Engineer: The target is a YCII-related domain-containing protein from Propionibacteriales, possibly a single domain of it: MAEWVYLLHPPRENFIATLSESEREVFGRHAQYQAELLEAGTLLLSGPTFGPENTGICVFTADDEAAARAVMEADPAVSSGVMRGDLRLMGVLRGR

The starting design is an antibody Fv: VH: EVQLVQSGAEVKKPGESLKISCKGSGYKSLLATIAWVRQMPGKGLEWMGMIFMGDGVARYSPSFQGQVTISADKSITTAYLQWSSLKASDTAMYYCARIENFVYDNFEYWGQGTLVTVSS VL: DIVMTQTPLSSPVTLGQPASISCRSSQSLVLDEDTSLLSWLQQRPGQPPRLLIYKASTRASGVPDRFSGSGAGTDFTLKISRVEAEDVGVYYCMQQLKLPITFGGGTKVEIK

Predicted complex (target, then binder):
């Protein structure tokens, strides 16, 4: 069991503020997916960042890279093509 | 606990400006969305627009685009609704409501309302 | 815009008897297979709206179990199993699947 992060790269600046109807619906499904991961104990933390881009951060656990990639690719934000997923192995040095 | 406290009732004349407020407490300002809802006397509810506190950017119902300004000061967890020139037809009760993180279906918290009366 | 149609406009009810309120949307409110983004609000006389039901059937915190919501897609129902004096007010359905957020016209529940 290792810690991983996937980043969600938006397609444009000010993405959250300018969501289309279809993008807003994708975010609804994305929110439900992350709630399920949290309930399952897989998700450690997630949230948007604020700046010119609204890069999302999703920190979670998985046994290996194949399992971690499956978690990221099942996220509706990624599977819909709305955001680009970027998976990395993460060493959690400090947490709550 | 989450609370939304709105500014007091206003009596104004047509052509005057007005800015009413909705001050929140008990939640993280950055992740909240505040909606404004109008209720004209004896009528139903109308969504005017909303603001995501994290970036301070408002979205408007087409019916209210260009008619009002929605803004925020996240340092004091406060959203605002503003008119540059009031009309008699702006007479209504105005409510604010909190949506948790742009997640749908969480209009659980409402302000007490601000009555705005615009008359000659 | 998604049009929300409520029936009846007025529902006079004998104390302790059931009430049933219908809401129909002009478009499907389905976000995914198990979720319709339909809420029910209660507005008692002189008070702000209060959330009763969200996601069509989930009761909000502190809402008595005599309130229940059902339906999916475009057809939804709010039921009050035994109307109490405190249930007097106007009930609204609300969709938030698409912007602009829209409400039904309201149903006034009163004791006859």
């Amino acid at each position: 069991m290792a810690e991983w992060v996937y980043l969600l790269h938006p397609p444009r600046e000010n993405f959250i503020a300018t969501l289309s109807e279809s993008e807003r619906e994708v975010f609804g499904r994305h929110a439900q997916y992350q709630a399920e991961l949290l309930e399952a104990g897989t998700l450690l933390l997630s949230g948007p960042t604020f700046g010119p881009e609204n890069t999302g951060i999703c920190v979670f656990t998985a046994d290996d890279e194949a399992a971690a990639r499956a978690v990221m690719e099942a996220d509706p934000a990624v599977s819909s093509g709305v955001m680009r997923g970027d998976l990395r192995l993460m060493g959690v040095l400090r947490g709550r | 606990e989450v609370q939304l406290v709105q500014s007091g009732a206003e009596v104004k004349k047509p052509g005057e400006s007005l800015k009413i407020s909705c001050k929140g407490s008990g939640y993280k300002s950055l992740l909240a969305t505040i909606a404004w809802v109008r209720q004209m006397p004896g009528k139903g509810l109308e969504w005017m627009g909303m603001i995501f506190m994290g970036d301070g950017v408002a979205r408007y119902s087409p019916s209210f685009q260009g008619q009002v300004t929605i803004s925020a000061d996240k340092s004091i967890t406060t959203a605002y609704l503003q008119w540059s020139s009031l009309k008699a037809s702006d007479t209504a009760m105005y409510y604010c409501a909190r949506i948790e993180n742009f997640v749908y279906d969480n209009f659980e918290y409402w302000g007490q309302g601000t009555l705005v009366t615009v008359s000659s | 815009d998604i049009v929300m149609t409520q029936t009846p406009l007025s529902s006079p009810v004998t104390l302790g008897q059931p009430a049933s309120i219908s809401c129909r949307s002009s478009q499907s409110l389905v976000l995914d297979e198990d979720t319709s983004l339909l809420s029910w609000l209660q507005q008692r006389p002189g008070q702000p709206p209060r959330l009763l039901i969200y996601k069509a059937s989930t009761r909000a915190s502190g809402v008595p179990d005599r309130f229940s919501g059902s339906g999916a897609g475009t057809d939804f129902t709010l039921k009050i199993s035994r109307v109490e004096a405190e249930d007097v007010g106007v009930y609204y359905c609300m969709q938030q699947l698409k912007l602009p957020i829209t409400f039904g016209g309201g149903t006034k529940v009163e004791i006859k």

How does it sit?

Analyst: All the structures and binding outcomes here are computed predictions, not measured results. Numbering is sequential along each chain; H: and L: mark the antibody's heavy and light chains, and unprefixed residues are the target's.

The heavy chain covers a hydrophobic patch, with H:L30 against F50, H:L31 against P48, H:F52 against I16 and F50, H:V57 against A17, and H:F102 against I16 and F27. H:R59 and H:Y104 hydrogen-bond to the target's backbone. The light chain lies along a more polar stretch from E21 to Q32.

Engineer: What does the first trial, H:Y104H, do?

Analyst: This CDR-H3 tyrosine rests on R24 and G28 and hydrogen-bonds to the R24 backbone. Histidine is disfavored by the calculation. No reliable pose emerges, but the shorter side chain may fail to reach that backbone.

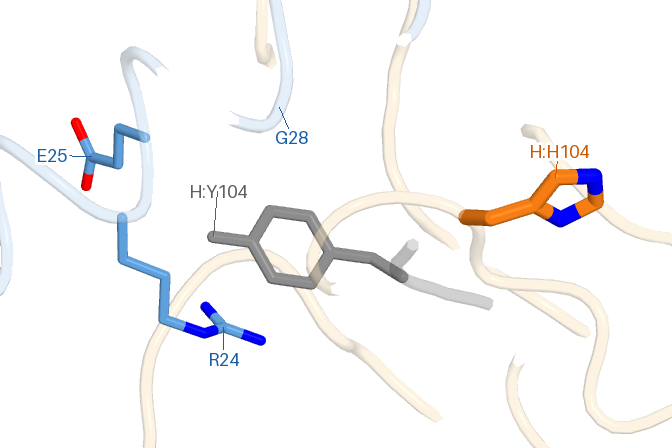
H:Y104H near R24, E25 and G28, with the old side chain gray, the new one orange and target residues blue. Here and below, any dashes link polar atoms that lie close in one sampled model; the description keeps to bonds found in a majority of the models.

Engineer: And L:L31Y, in CDR-L1?

Analyst: The leucine lies against E25, G28 and R29. Tyrosine underperforms badly in silico. Its placement is uncertain, though a rigid ring may fit poorly so close to the helix.

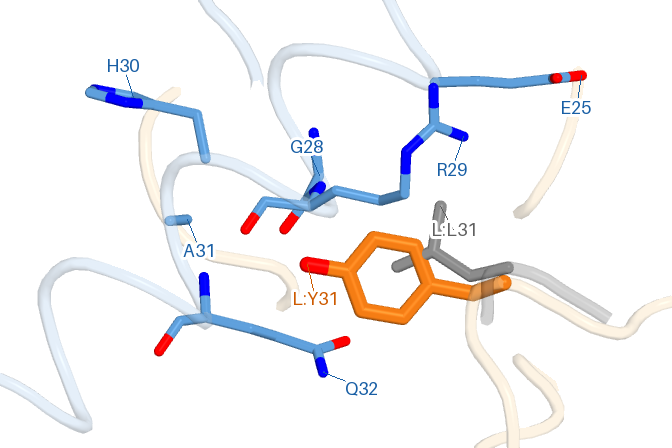
L:L31Y laid onto the earlier pose, near E25, G28, R29 and Q32.

Engineer: What about L:L99W?

Analyst: This CDR-L3 leucine touches R24. Tryptophan is inferior by the score. Without a dependable structure, crowding around the arginine is only a guess.

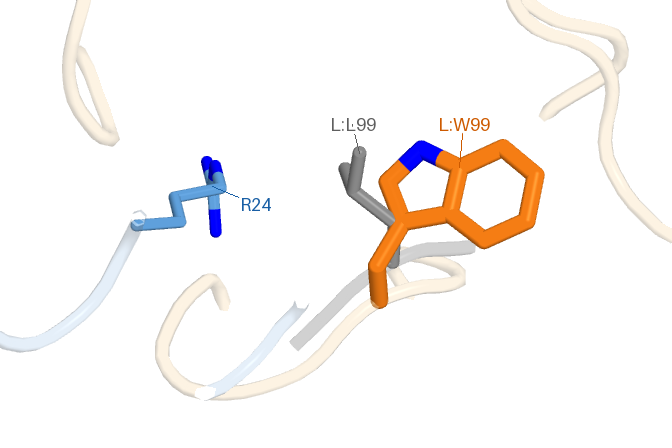
L:L99W beside target R24.

Engineer: How does L:I101F fare in the same loop?

Analyst: The isoleucine has no consistent contact with the target. Phenylalanine comes out far behind in the prediction. The pose is unresolved and contacts don't explain the result; the ring might disturb the antibody's own packing.

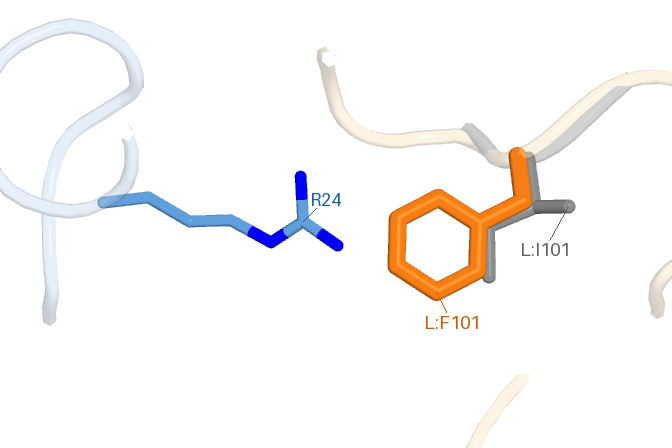
L:I101F overlaid on the earlier pose, with target R24.

Engineer: What happens with L:K98L?

Analyst: The CDR-L3 lysine leans on E21 and forms salt bridges with E21 and E25. Leucine is predicted to destabilize the complex greatly. It cannot be placed with confidence, but leaving those glutamates without a positive partner is a likely cost.

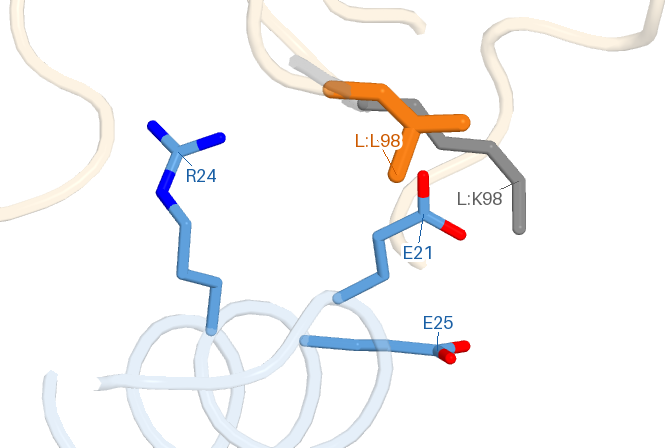
L:K98L with target E21, R24 and E25.

Engineer: And H:F52V, in CDR-H2?

Analyst: The phenylalanine sits against I16 and F50. Valine is about level by the score and is not kept. It touches I16 and A17, while H:F102 picks up P48 and F50 and L:K98 loses its salt bridge to E25. Neighboring hydrophobic residues seem able to compensate for the missing ring.

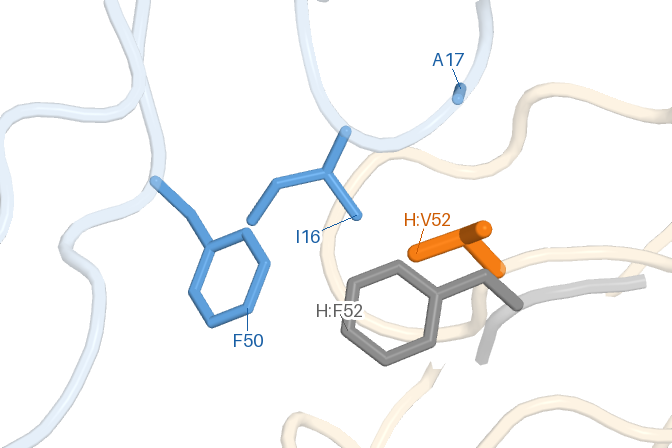
H:F52V with target I16, A17 and F50.

Engineer: What does H:R59A do?

Analyst: This CDR-H2 arginine hydrogen-bonds to the backbone of A17 and L19. Alanine underperforms in silico. There is no trustworthy pose, but a methyl group cannot make those bonds, which probably accounts for the loss.

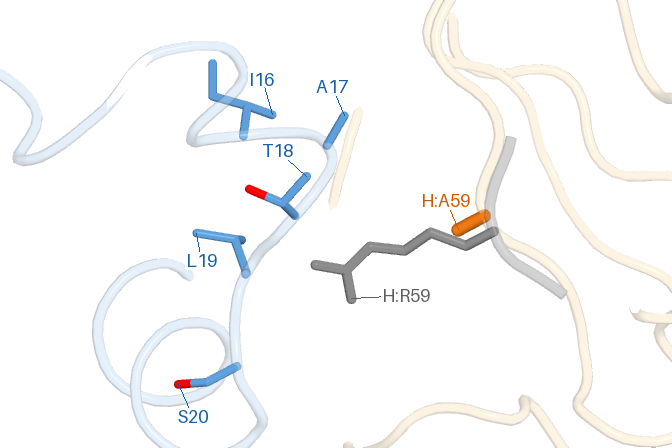
H:R59A beside the target stretch from I16 to S20.

Engineer: How about L:L97F?

Analyst: This CDR-L3 leucine hydrogen-bonds to R24 through its own backbone. The calculation strongly disfavors phenylalanine and leaves its position unclear. Since the backbone atoms remain, the ring may act indirectly by displacing the loop.

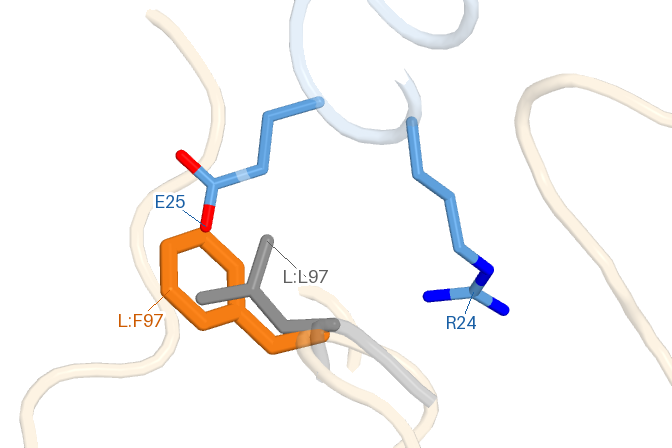
L:L97F laid onto the earlier pose, with R24 and E25.

Engineer: And the mutation L:L31W?

Analyst: It replaces the leucine that contacts E25, G28 and R29. Tryptophan is far inferior by the score. No firm pose is available, but as with tyrosine, a large aromatic may not fit against the helix.

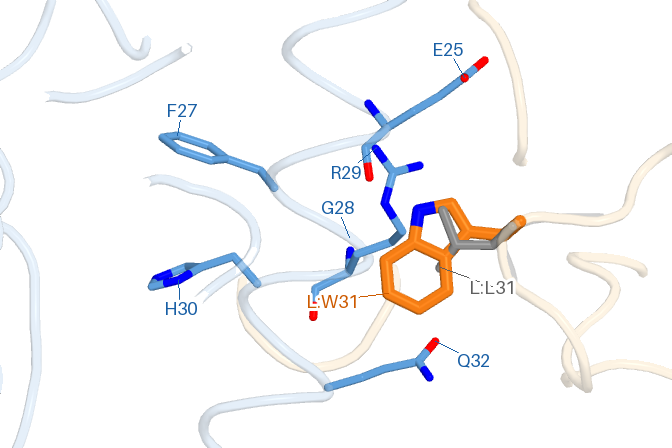
L:L31W overlaid on the earlier pose, near E25, G28, R29 and Q32.

Engineer: What comes of H:R59H?

Analyst: Again the arginine bonded to the A17 and L19 backbone is replaced. Histidine falls far behind in the prediction, with no settled pose. Like alanine, it lacks arginine's reach, and its ring may also be awkward to accommodate.

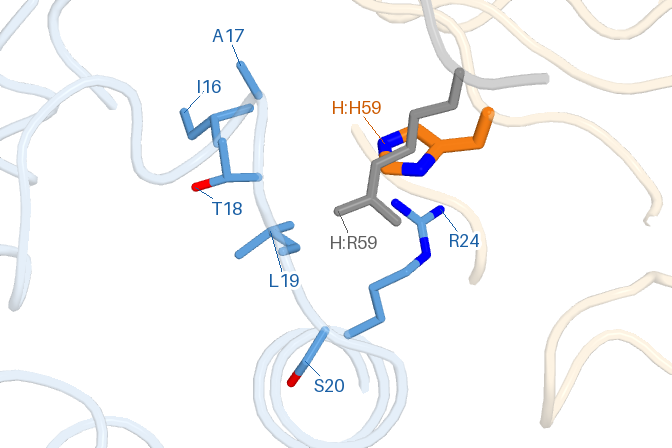
H:R59H with target I16 through S20, and R24.

Engineer: What about L:L31S?

Analyst: A small polar residue takes the place of the leucine on E25, G28 and R29. It is predicted to destabilize the complex. The geometry is uncertain, but serine probably gives up useful packing. Together with the aromatics, this suggests a preference for a medium-sized aliphatic side chain.

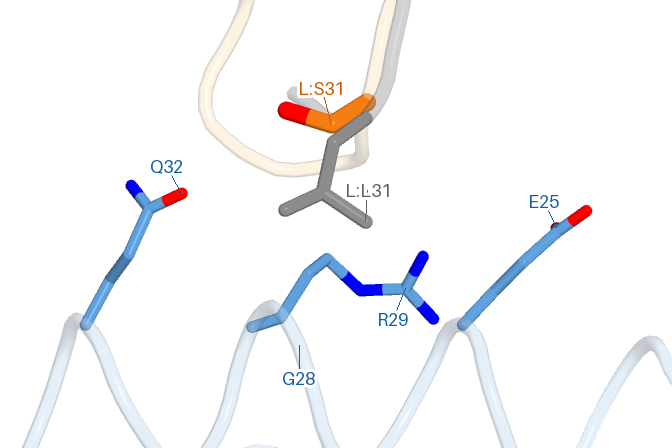
L:L31S laid onto the earlier pose, with E25, G28, R29 and Q32.

Engineer: How does L:Q96D fare?

Analyst: This CDR-L3 glutamine only grazes R24. Aspartate outperforms the starting design by a wide margin in silico, and the variant becomes the current lead. The aspartate's backbone hydrogen-bonds to R24, and the pose shifts. H:F52 gains contact with A17, and H:D55 hydrogen-bonds to N54 and the G51 backbone. Meanwhile H:Y104 stops packing against R24, and L:L31 leaves G28 and R29. A negative charge near the arginine plausibly helps, though some of the gain may come from the new seating.

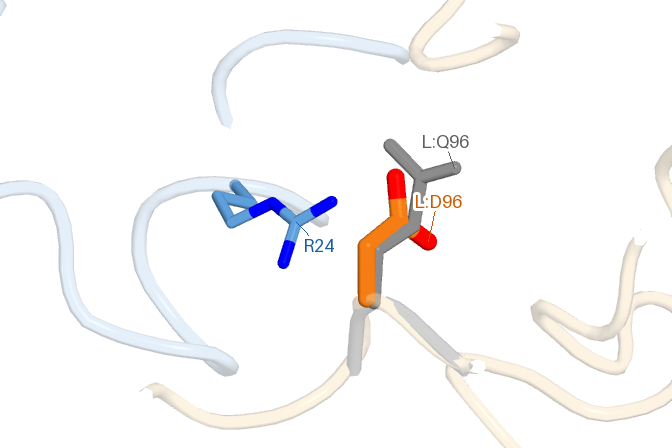
L:Q96D beside R24, with the old binder laid onto the new pose.

Engineer: With L:Q96D carried forward, what does L:L31Y do?

Analyst: The leucine now only brushes E21 and E25. Against the current lead, tyrosine is heavily disfavored by the calculation. It lies against R24 and E25 and hydrogen-bonds to their backbone, and L:D32 no longer sits close to the like-charged E25. However, H:D55 loses its bond to G51. Fitting the ring may pull the other side of the interface out of place, despite the attractive local contacts.

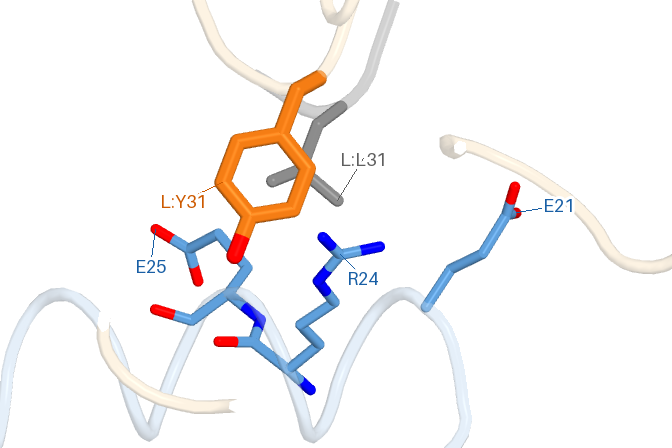
L:L31Y with target E21, R24 and E25.

Engineer: And H:D105W, in CDR-H3?

Analyst: The aspartate makes only marginal contact with R24. Tryptophan is predicted to stabilize the complex greatly, and it joins L:Q96D in the current lead. It rests against R24, while H:V103 gains packing with R24 and G28, and H:F102 with P48. An indole offers a broad face that suits arginine's flat, charged end, and it may also settle the loop onto the helix.

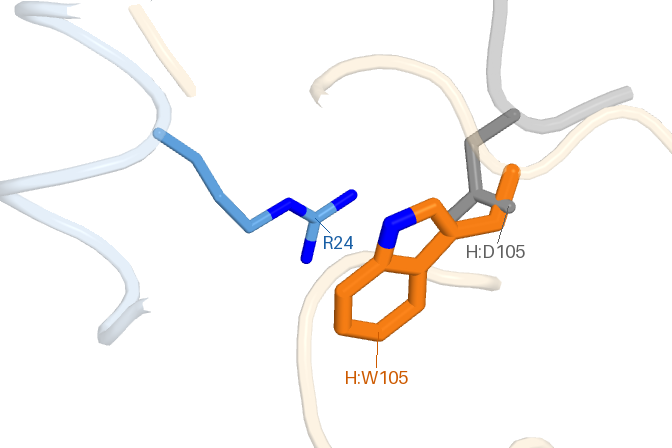
H:D105W beside target R24.

Engineer: What does H:V103Q do on that background?

Analyst: This CDR-H3 valine nestles against R24, F27 and G28, and its backbone hydrogen-bonds to R24. Glutamine comes out behind in the prediction. The backbone bond and the G28 contact persist, but packing with R24 and F27 goes, and H:F102 loses P48. A compact hydrophobic side chain seems to fill this spot better than a flexible polar one.

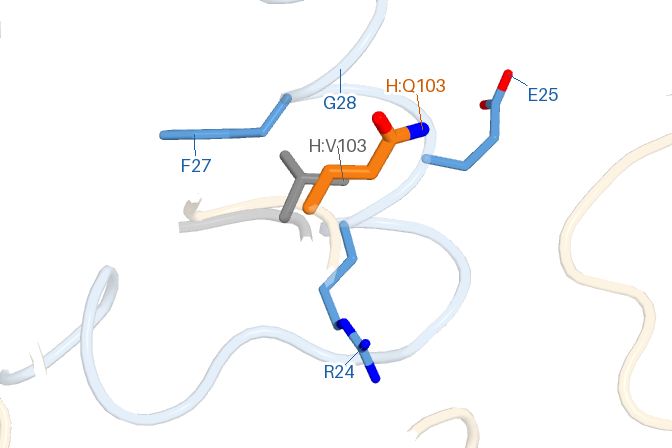
H:V103Q with target R24, E25, F27 and G28.

Engineer: How about H:D55E?

Analyst: The CDR-H2 aspartate touches F50 and hydrogen-bonds to N54 and the G51 backbone. Glutamate roughly ties with the current lead in silico, so aspartate stays. The longer side chain keeps F50 and the N54 bond, contacts N14, I16 and A17, and bonds to the backbone of F15, I16 and A17 in place of G51. H:F52 loses F50. The losses and the added flexibility may cancel the gains.

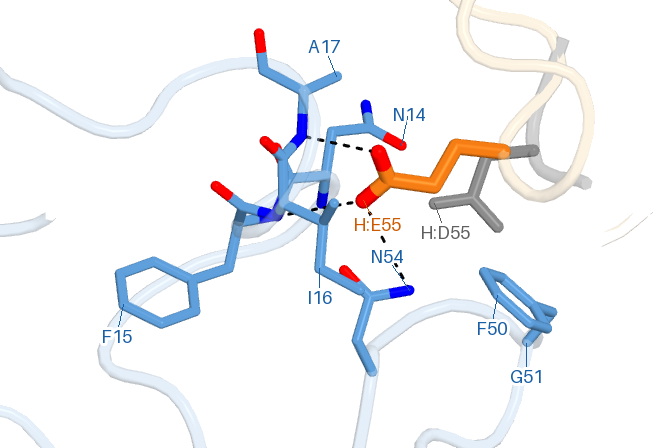
H:D55E with target N14 through A17, F50, G51 and N54.

Engineer: And its neighbor, H:G54W?

Analyst: The glycine scarcely reaches F50. By the score, tryptophan is far inferior to the current lead. It does lie against F50, but H:L30 loses F50, H:L31 loses P48, and H:F52 loses I16. The bulky ring probably wedges apart existing hydrophobic packing, and the loop may also need glycine's flexibility.

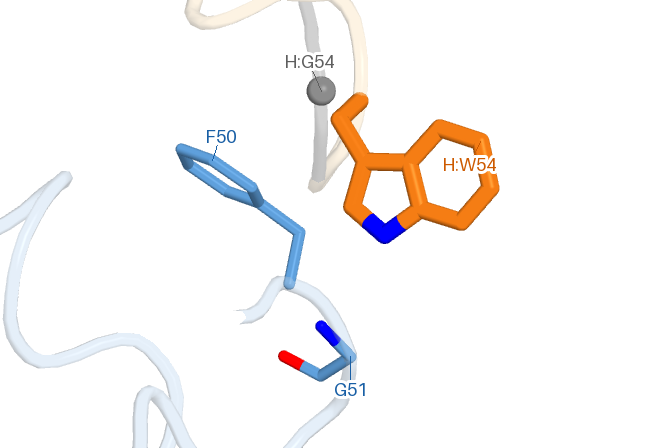
H:G54W with target F50 and G51.

Engineer: Which design is best overall?

Analyst: The one carrying L:Q96D and H:D105W, which comes out far ahead of the start in the prediction and has a confidently modelled interface: VH: EVQLVQSGAEVKKPGESLKISCKGSGYKSLLATIAWVRQMPGKGLEWMGMIFMGDGVARYSPSFQGQVTISADKSITTAYLQWSSLKASDTAMYYCARIENFVYWNFEYWGQGTLVTVSS VL: DIVMTQTPLSSPVTLGQPASISCRSSQSLVLDEDTSLLSWLQQRPGQPPRLLIYKASTRASGVPDRFSGSGAGTDFTLKISRVEAEDVGVYYCMQDLKLPITFGGGTKVEIK

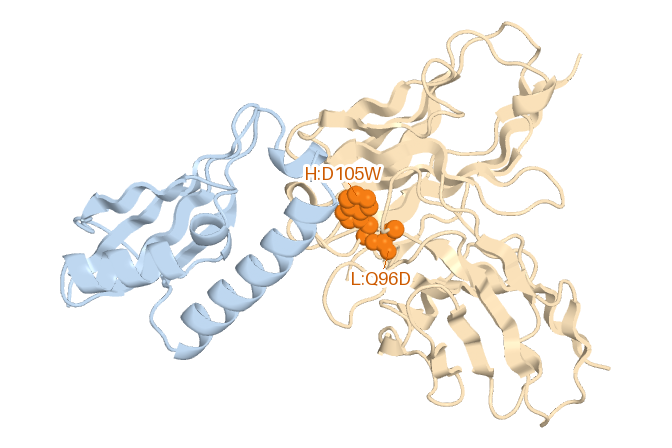
The whole final complex, with the target pale blue, the binder pale orange and the side chains changed by L:Q96D and H:D105W as orange spheres.

Engineer: So what does this target want from a binder?

Analyst: The predictions favor surrounding R24 with an acid and an aromatic face. In the final model, L:D96 forms a salt bridge with it, H:W105 lies against it, and the backbones of L:D96, L:L97 and H:V103 hydrogen-bond to it. They also favor a compact hydrophobic residue at H:V103, a positive charge at L:K98 facing E21, and a long hydrogen-bond donor at H:R59 reaching the A17 backbone.

The patch formed by I16, F27, P48 and F50 takes hydrophobic cover from H:L30, H:L31, H:F52 and H:F102. There is some latitude here: valine can stand in for H:F52 in the starting design, and either acid serves at H:D55, beside N54.

The calculations disfavor aromatic replacements at L:L31, L:L97, L:L99, L:I101 and H:G54, as well as serine at L:L31 and histidine at H:Y104, though several of these are tested only in the starting design. Added bulk appears to help when it reinforces the neighboring contacts, and to hurt when it displaces them.